Shaping a minibinder against acetyl-CoA carboxylase carboxyl transferase subunit beta

The target, the carboxyl transferase beta subunit of acetyl-coenzyme A carboxylase, had this sequence: MSWLEKILPKSKITTPRRHNIPEGVWTKCSACEQVLYRAELERNLEVCPKCDHHMRISARARLESFLDEQGRTEIGAELEPQDVLKFKDSKRYKDRLSAAQKETGEKDALVVMKGTLKGVPVVACSFEFSFIGGSMSSVVGARFVRAVEESIKEGRGLVCFSTSGGARMQEALFSLMQMAKTSAALDRLSKAGLPYISVLTDPTMGGVSASLAMLGDINVGEPKALIGFAGPRVIEQTVREKLPEGFQRSEFLLEKGAIDLIIDRREMRNRLASLLAKMLNTHVIEE

The starting design, a helical minibinder of 63 residues, had this one: MTLDEAFRSFNDLLDAYRSGSASFYEAYYFIFRAARHLKRHSGESRTEVVLFFFIATGELFSN

A model of the two together, with the target as the first chain:
């Protein structure tokens, strides 16, 4: 009897002979250690059906589950990173870019799509953490600004799902300038009277946390997301004191007034459609 | 709260932290709450909020 038969419901077990299981058919929840069928986890938006642990989801999978299927248009996809500084640490920046592009199929760490959310007109952005830690580069900044410009042009709400380690070190000062550029764009969105909802997901750190991720008209955390300026290890090395349990988790941030609400990923589409409809003085289309 | 008031309150809290009468996490979360409050009072630009965030975190993490 294979270990498959030990973890599957008995009503689903047939008498098949054991076969080699292809890589990627099964995975394990990092929180409860439940072995999960890959396709089931994908259908559940990378949320463990046993313990509700939120696992990392790709930028594209997030946007595809969030936006209405029809009418999606990607914005700024032609923008590509450039190694202007010829930066090198243990590797050349251009080699890190090539590897990240191969691993993710993305040109940089932010995907932007225009579409509708239960009929509500939106522009949605999602960070790709697998792309150099979801780090903020000049391309990320430029794509975000284009998202804002499209929102203003067409009177759309803006949503951003963040997951990032912070600034892209390989772009040095250019990365930090993106904090100012994206913040100025959000001021223009606000002057146009259009809403920005920021969704902070695990992890959201550094200059991203200190800028666009915390600048929503509504700041939403996913359950148990790690959100902060520096990681817990850096903080503990700095202050040499014991941190409260759950320090920098979204629930602690909510209690301390740093974010406005927590929404389970599986409810995100419905809850944000409702919020945006109210903020835009319109209504959702029943599905 | 104005930007000046946010910096003054943070400096008082930072002094309390450095003297041992306030915890690190009290000062840390004040930064986020103050930034959120500054953002909601439309007299402050989002770039000023980011400036406050950076200066305050830099001070908190320095010895």
């Amino acid at each position: 009897m294979s270990w498959l038969e030990k973890i599957l419901p008995k009503s689903k077990i047939t008498t098949p002979r054991r076969h080699n299981i292809p890589e990627g058919v099964w995975t394990k929840c990092s929180a409860c250690e439940q072995v999960l069928y890959r396709a089931e986890l994908e259908r559940n938006l990378e949320v463990c059906p046993k313990c509700d642990h939120h696992m990392r989801i790709s930028a594209r999978a997030r946007l595809e589950s969030f936006l209405d299927e029809q009418g999606r248009t990607e914005i700024g996809a032609e923008l590509e990173p450039q190694d202007v500084l010829k930066f090198k640490d243990s590797k050349r920046y251009k080699d890190r870019l090539s590897a990240a592009q191969k691993e993710t199929g993305e040109k940089d760490a932010l995907v932007v799509m225009k579409g509708t959310l239960k009929g509500v007109p939106v522009v949605a952005c999602s960070f790709e953490f697998s792309f150099i830690g979801g780090s903020m580069s000049s391309v990320v900044g430029a794509r975000f600004v284009r998202a804002v410009e499209e929102s203003i042009k067409e009177g759309r709400g803006l949503v951003c799902f963040s997951t990032s380690g912070g600034a892209r070190m390989q772009e040095a000062l250019f990365s930090l300038m993106q904090m100012a550029k994206t913040s100025a764009a959000l001021d223009r969105l606000s002057k146009a009277g259009l809403p920005y909802i920021s969704v902070l997901t695990d992890p959201t750190m550094g200059g991203v946390s200190a800028s666009l991720a915390m600048l929503g008209d509504i700041n939403v955390g996913e359950p148990k997301a790690l959100i902060g300026f520096a990681g817990p290890r850096v903080i503990e090395q700095t202050v040499r004191e014991k941190l409260p349990e759950g320090f920098q988790r979204s629930e602690f941030l909510l209690e301390k007034g740093a974010i406005d609400l927590i929404i389970d990923r599986r409810e995100m589409r419905n809850r944000l459609a409702s919020l945006l409809a109210k903020m835009l003085n319109t209504h959702v289309i029943e599905e | 709260m104005t930007l000046d008031e946010a910096f003054r309150s943070f400096n008082d809290l930072l002094d309390a932290y450095r003297s041992g009468s306030a915890s690190f996490y009290e000062a840390y979360y004040f930064i986020f709450r103050a930034a959120r409050h500054l953002k909601r009072h439309s007299g402050e630009s989002r770039t000023e909020v980011v400036l406050f965030f950076f200066i305050a975190t830099g001070e908190l993490f320095s010895n």

The site combined helices and loops. At one end lay a hydrophobic patch of target Ile235, Val239 and Phe247, in the middle Phe229, and at the other end a helix bearing Met179 and Ser183. Asp187, Asp217 and Asp260 supplied negative charge. The binder met this surface with its second and third helices. Throughout, residues numbered 63 or below belong to the binder, and higher numbers to the target.

All structures were predicted, and every verdict on binding was computed from them rather than measured. Each mutant was made from the best design so far, the incumbent, and compared with it.

Applied to the starting design, p.Phe24Leu was predicted to be detrimental to binding. Phe24 had rested against target Ile235 and Val239, with a backbone hydrogen bond to Glu241. The mutant could not be placed reliably on the target, so its contacts were unknown. Leucine is hydrophobic too, which suggested that the size or flat shape of the ring mattered. The incumbent stayed.

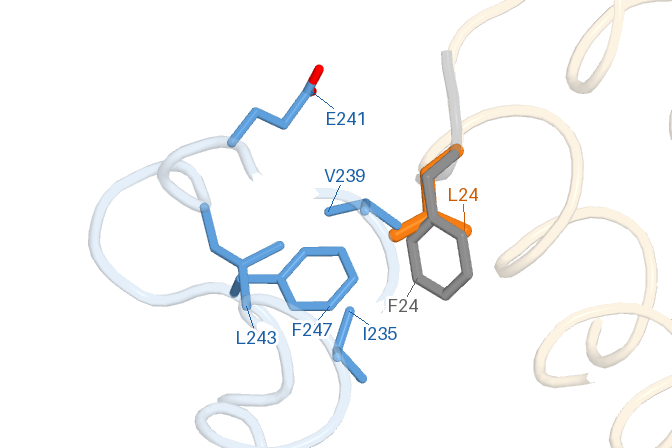
The p.Phe24Leu mutation near target Ile235, Val239 and Phe247, with the old side chain gray, the new one orange and target residues blue. Here and below, any dashes link polar atoms that lie close in one sampled model; the text counts only contacts that most of the models share.

The mutant combining p.Phe24Met, p.Arg33Ala and p.Lys39Glu performed far worse than the incumbent in the prediction. Besides the contacts of Phe24, Arg33 had lain against target Lys256 and Gly257, and Lys39 had touched Leu215 and hydrogen-bonded to the Gly216 backbone. No dependable pose emerged. Losing the ring and shifting the charge toward negative near an acidic surface could both have hurt, but the effects could not be separated.

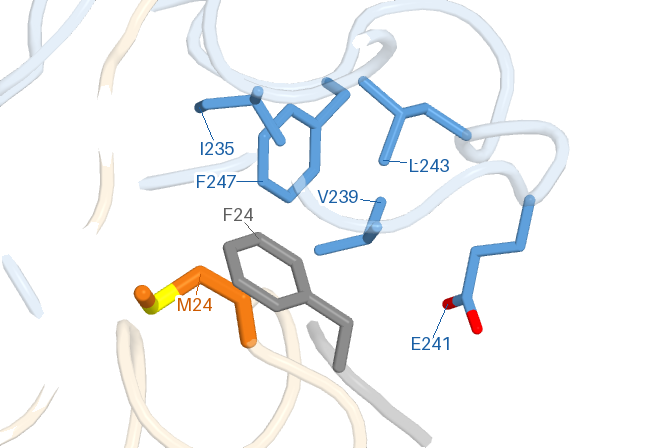
The p.Phe24Met mutation, laid onto the earlier design's pose, near target Ile235, Val239 and Phe247.

Together, p.Phe24Ser, p.Tyr25His and p.Tyr29Asn were expected to weaken binding greatly. Tyr25 had covered target Pro244 and Phe247, while Tyr29 had reached Phe247, Phe252, Leu253 and Lys256. The mutant's position on the target was again uncertain. Smaller, more polar side chains probably left this hydrophobic region poorly covered, though no single mutation could be blamed.

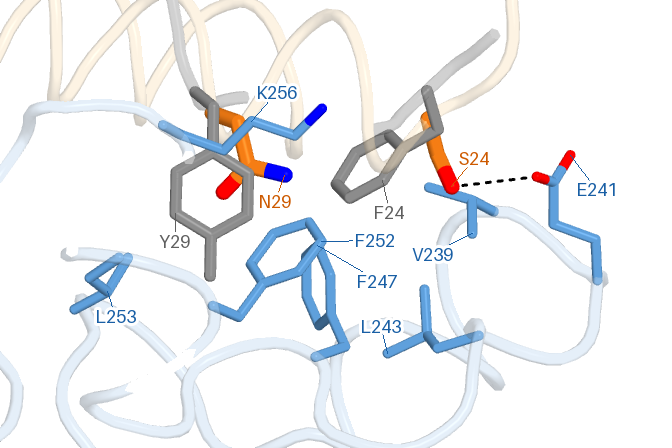
The p.Tyr29Asn and p.Phe24Ser mutations near target Val239, Phe247, Phe252 and Leu253.

For p.Thr47Val, the computed result was essentially no change from the incumbent. Thr47 had touched target Ser183; valine, similar in shape but lacking the hydroxyl, touched Ala184 as well. Elsewhere, Arg33 lost contact with Lys256. The position appeared to accept either side chain, and threonine was retained.

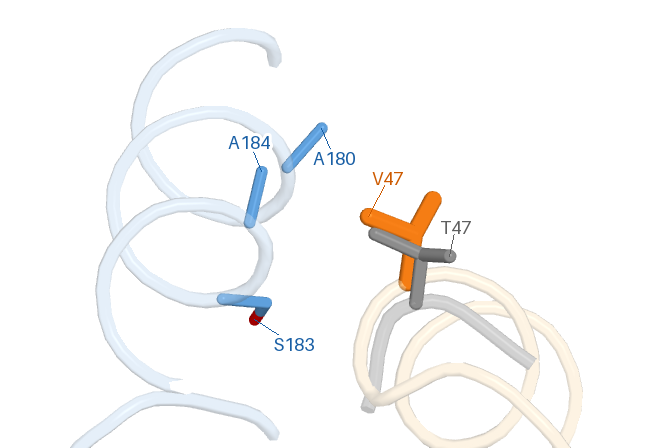
The p.Thr47Val mutation near target Ala180, Ser183 and Ala184.

Against the incumbent, p.Val50Met won on predicted binding. Val50 had contacted target Met179 and Ser211, and the longer, flexible methionine also reached Ala180 and Ser183. Nearby, Thr47 gained hydrogen bonds to Asp187, while Arg46 gave up its salt bridge to that residue and its contact with Ser183. Methionine probably filled space that valine had left open. This mutant became the incumbent.

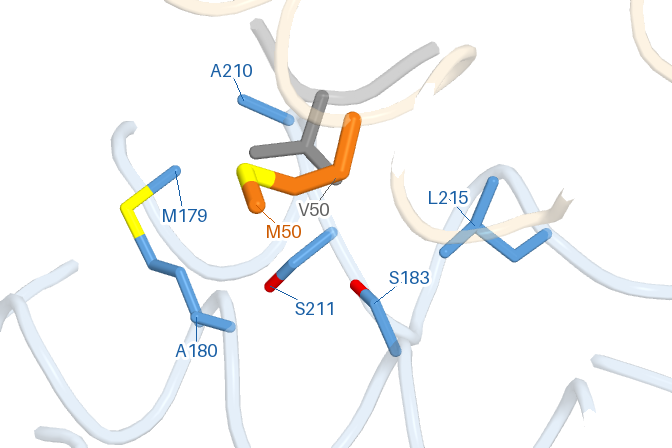
The p.Val50Met mutation among target Met179, Ala180, Ser183 and Ser211.

Applied together, p.Tyr17Leu, p.Tyr28Phe and p.Phe61Gln were predicted to be highly detrimental. Tyr28 had hydrogen-bonded to target Gln248 and the Phe229 backbone; phenylalanine still packed there but formed neither bond. Gln61 touched Phe229 instead of Ala230 and Ile235, and Leu17 lost the tyrosine's faint contact with Val239 and Glu241. The backbone bond from Phe24 to Glu241 also disappeared. The missing hydroxyl at 28 and ring at 61 were both plausible causes, and the mutant was discarded.

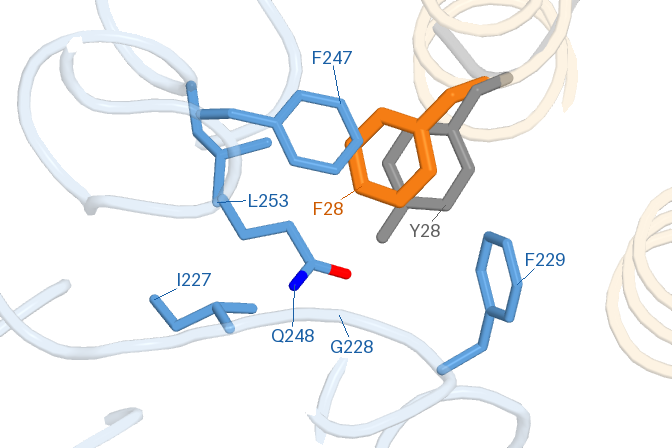
The p.Tyr28Phe mutation near target Phe229, Phe247 and Gln248.

In the model, the mutant carrying p.Phe24Gln, p.Arg33Gln and p.Met50Val performed far worse than the incumbent. It had no trustworthy pose. Arg33 had only grazed target Lys256, but the other mutations put a polar amide in place of the ring against Ile235, Val239 and Phe247 and undid the earlier gain at 50. Those two seemed the likelier causes.

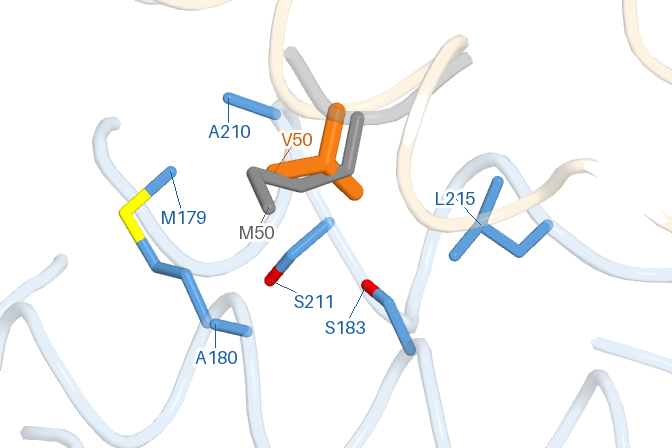
The p.Met50Val mutation among target Met179, Ala180, Ser183 and Ser211.

The p.Tyr25Ser mutation was expected to strengthen binding. Tyr25 had contacted target Pro244, Phe247, Phe252 and Lys256, and had hydrogen-bonded to the last of these; serine kept only the contact with Phe247. The contacts did not explain the gain, although a small residue may have eased crowding between the neighbouring rings. Ser25 joined Met50 in the incumbent.

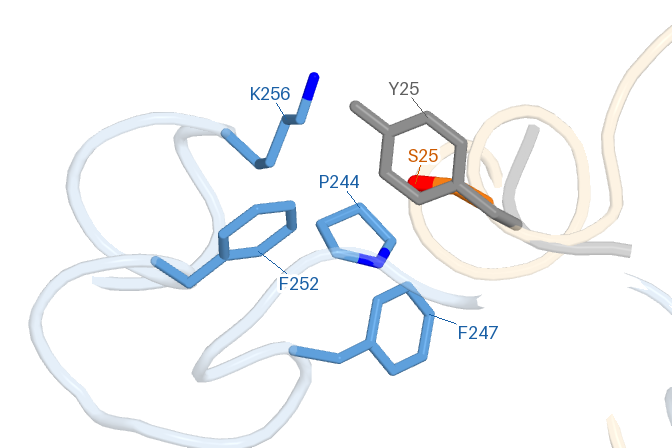
The p.Tyr25Ser mutation near target Pro244, Phe247, Phe252 and Lys256.

For p.Ala22Val, p.Gly43Glu and p.Thr47Val combined, the computed result was about level with the incumbent. Positions 22 and 43 lay in binder loops and had no lasting target contact before or after. Val47 again settled against Ser183 and Ala184, which threonine had only brushed, while Arg46 lost a hydrogen bond to the Leu215 backbone. None of these mutations was kept.

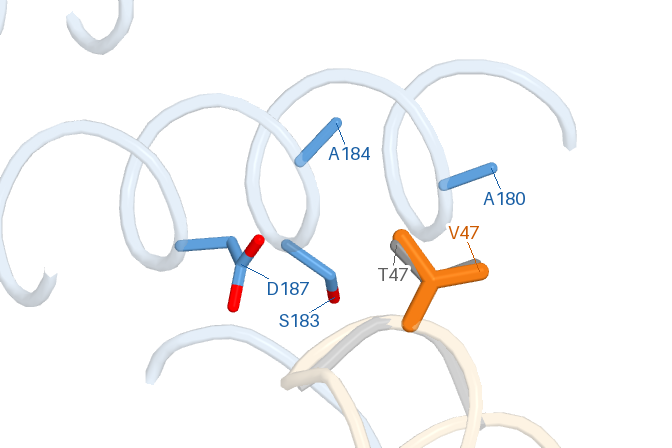
The p.Thr47Val mutation near target Ser183, Ala184 and Asp187.

Against the incumbent, the combination of p.Phe24Lys, p.Arg33Trp and p.Thr57Leu lost heavily on predicted binding. Phe24 had by then spanned target Ile235, Val239, Glu241, Leu243 and Phe247. Lysine touched only Val239, and the backbone bond to Glu241 was gone. Trp33 lay against Gly257, and Leu57 contacted Phe229 as threonine had. A charged chain in the hydrophobic patch was the most likely culprit, though it was not tested alone.

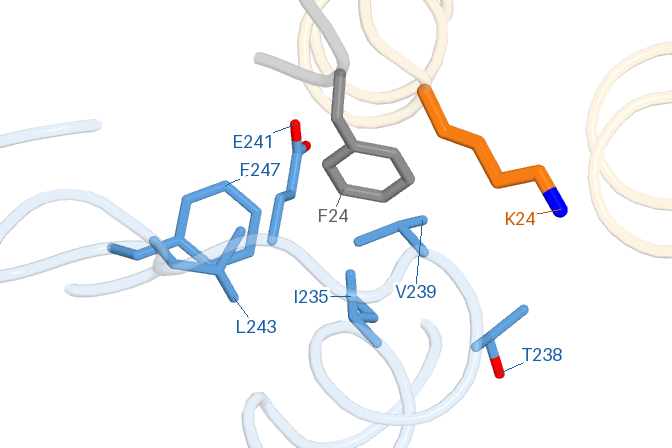
The p.Phe24Lys mutation near target Ile235, Val239, Leu243 and Phe247.

Applied together, p.Phe32Leu, p.Lys39Ile and p.Thr57Ile were predicted to be beneficial. Leu32 kept the phenylalanine's contacts with target Met214, Phe229 and Ala258. Ile39 stayed against Leu215 but lacked the lysine's hydrogen bonds to the Met214 and Gly216 backbones, and Ile57 offered Phe229 a more hydrophobic partner. Arg36 traded its bond to the Gly257 backbone for bonds to those of Gly216 and Asp217. Better hydrophobic matching or the shifted arginine may have helped; all three mutations were carried forward with shared credit.

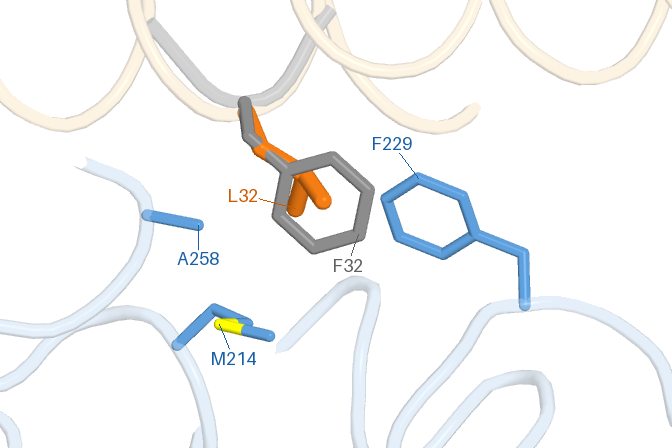
The p.Phe32Leu mutation near target Met214, Phe229 and Ala258.

The p.Phe53Leu mutant performed on par with the incumbent in the prediction. Phe53 had contacted target Ala210, Met214 and Phe229, whereas leucine reached only Ala210. Ile31 also lost contact with Phe229, and Arg46 regained contact with Asp187. The ring was apparently dispensable here, unlike at 24, but with no clear gain Phe53 stayed.

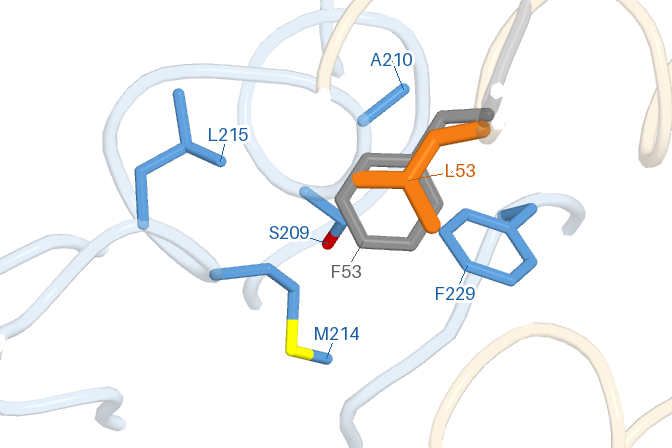
The p.Phe53Leu mutation near target Ala210, Met214 and Phe229.

Jointly, p.Phe24Tyr, p.Arg33Leu and p.Arg36Lys were expected to weaken binding. Tyr24 kept the backbone bond to target Glu241 and much of the packing, but no longer reached Leu243. Leu33 lay against Gly257. Lys36 preserved the salt bridge to Asp260 but bonded to the Gly257 backbone, leaving those of Gly216 and Asp217 to Arg40. Tyr28 also lost its hold on Phe229. Either the added hydroxyl or the loss of arginine's branched hydrogen-bonding group could have been responsible, and the incumbent stood.

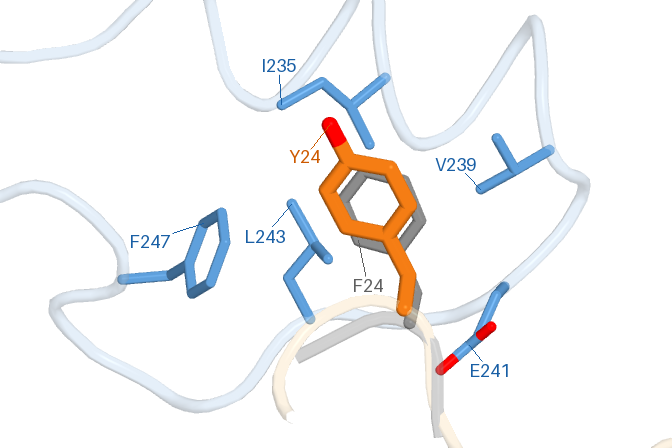
The p.Phe24Tyr mutation near target Ile235, Val239, Leu243 and Phe247.

For p.Ala27Val, p.Leu51Arg and p.Phe54Val combined, the computed result was an improvement on the incumbent. Positions 27 and 51 made no persistent target contact in either design, and position 54 only skimmed Met179 both times. The contacts therefore left the gain unexplained; an effect on the binder's own packing or surface was possible. All three were kept.

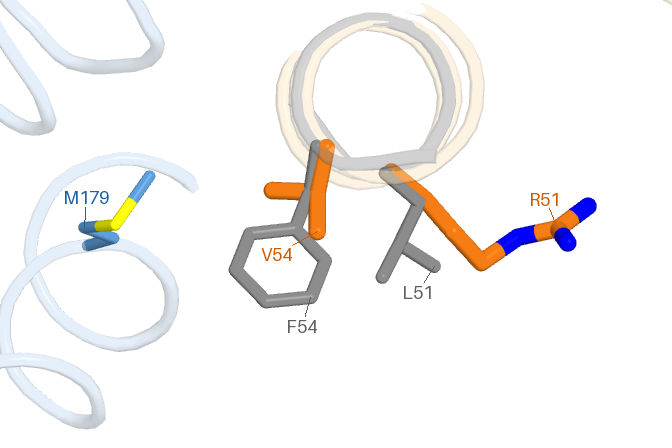
The p.Phe54Val and p.Leu51Arg mutations, shown with target Met179.

That mutant was the best design overall, with a confidently modelled interface and far better predicted binding than the start. It carried p.Tyr25Ser, p.Ala27Val, p.Phe32Leu, p.Lys39Ile, p.Val50Met, p.Leu51Arg, p.Phe54Val and p.Thr57Ile, giving this sequence: MTLDEAFRSFNDLLDAYRSGSASFSEVYYFILRAARHLIRHSGESRTEVMRFFVIAIGELFSN

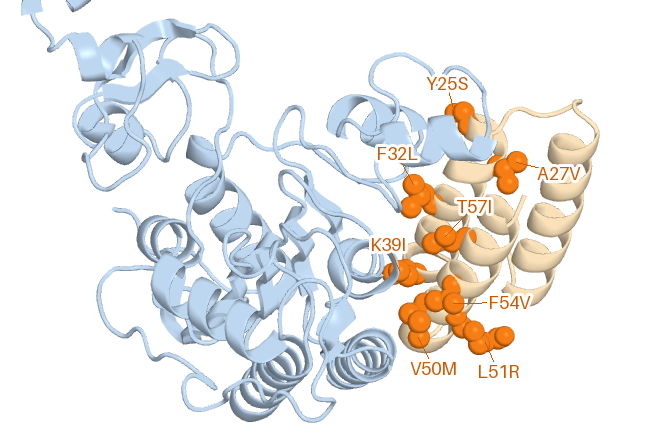
The whole final complex, with the target pale blue, the binder pale orange and side chains that differ from the start as orange spheres.

The predictions favored phenylalanine at binder position 24, against the target's Ile235, Val239 and Phe247 patch. Every mutant that replaced it fared worse, although only leucine was tested alone. They also favored methionine over valine at 50, beside Met179 and Ser183, and serine over tyrosine at 25. With less certainty, since these were changed only in groups, they favored keeping Tyr28 with its hydrogen bond to the Phe229 backbone and the rings of Tyr29 and Phe61, and using aliphatic side chains at 32, 39 and 57 against Met214, Leu215 and Phe229.

Around this hydrophobic core, the best model paired Arg36 and Arg40 with target Asp260, and Arg46 with Asp217. Position 47 accepted threonine or valine, and 53 phenylalanine or leucine. What the predictions argued against was replacing the ring at 24, putting polar side chains in place of the rings at 29 and 61, and assuming that more contacts meant tighter binding.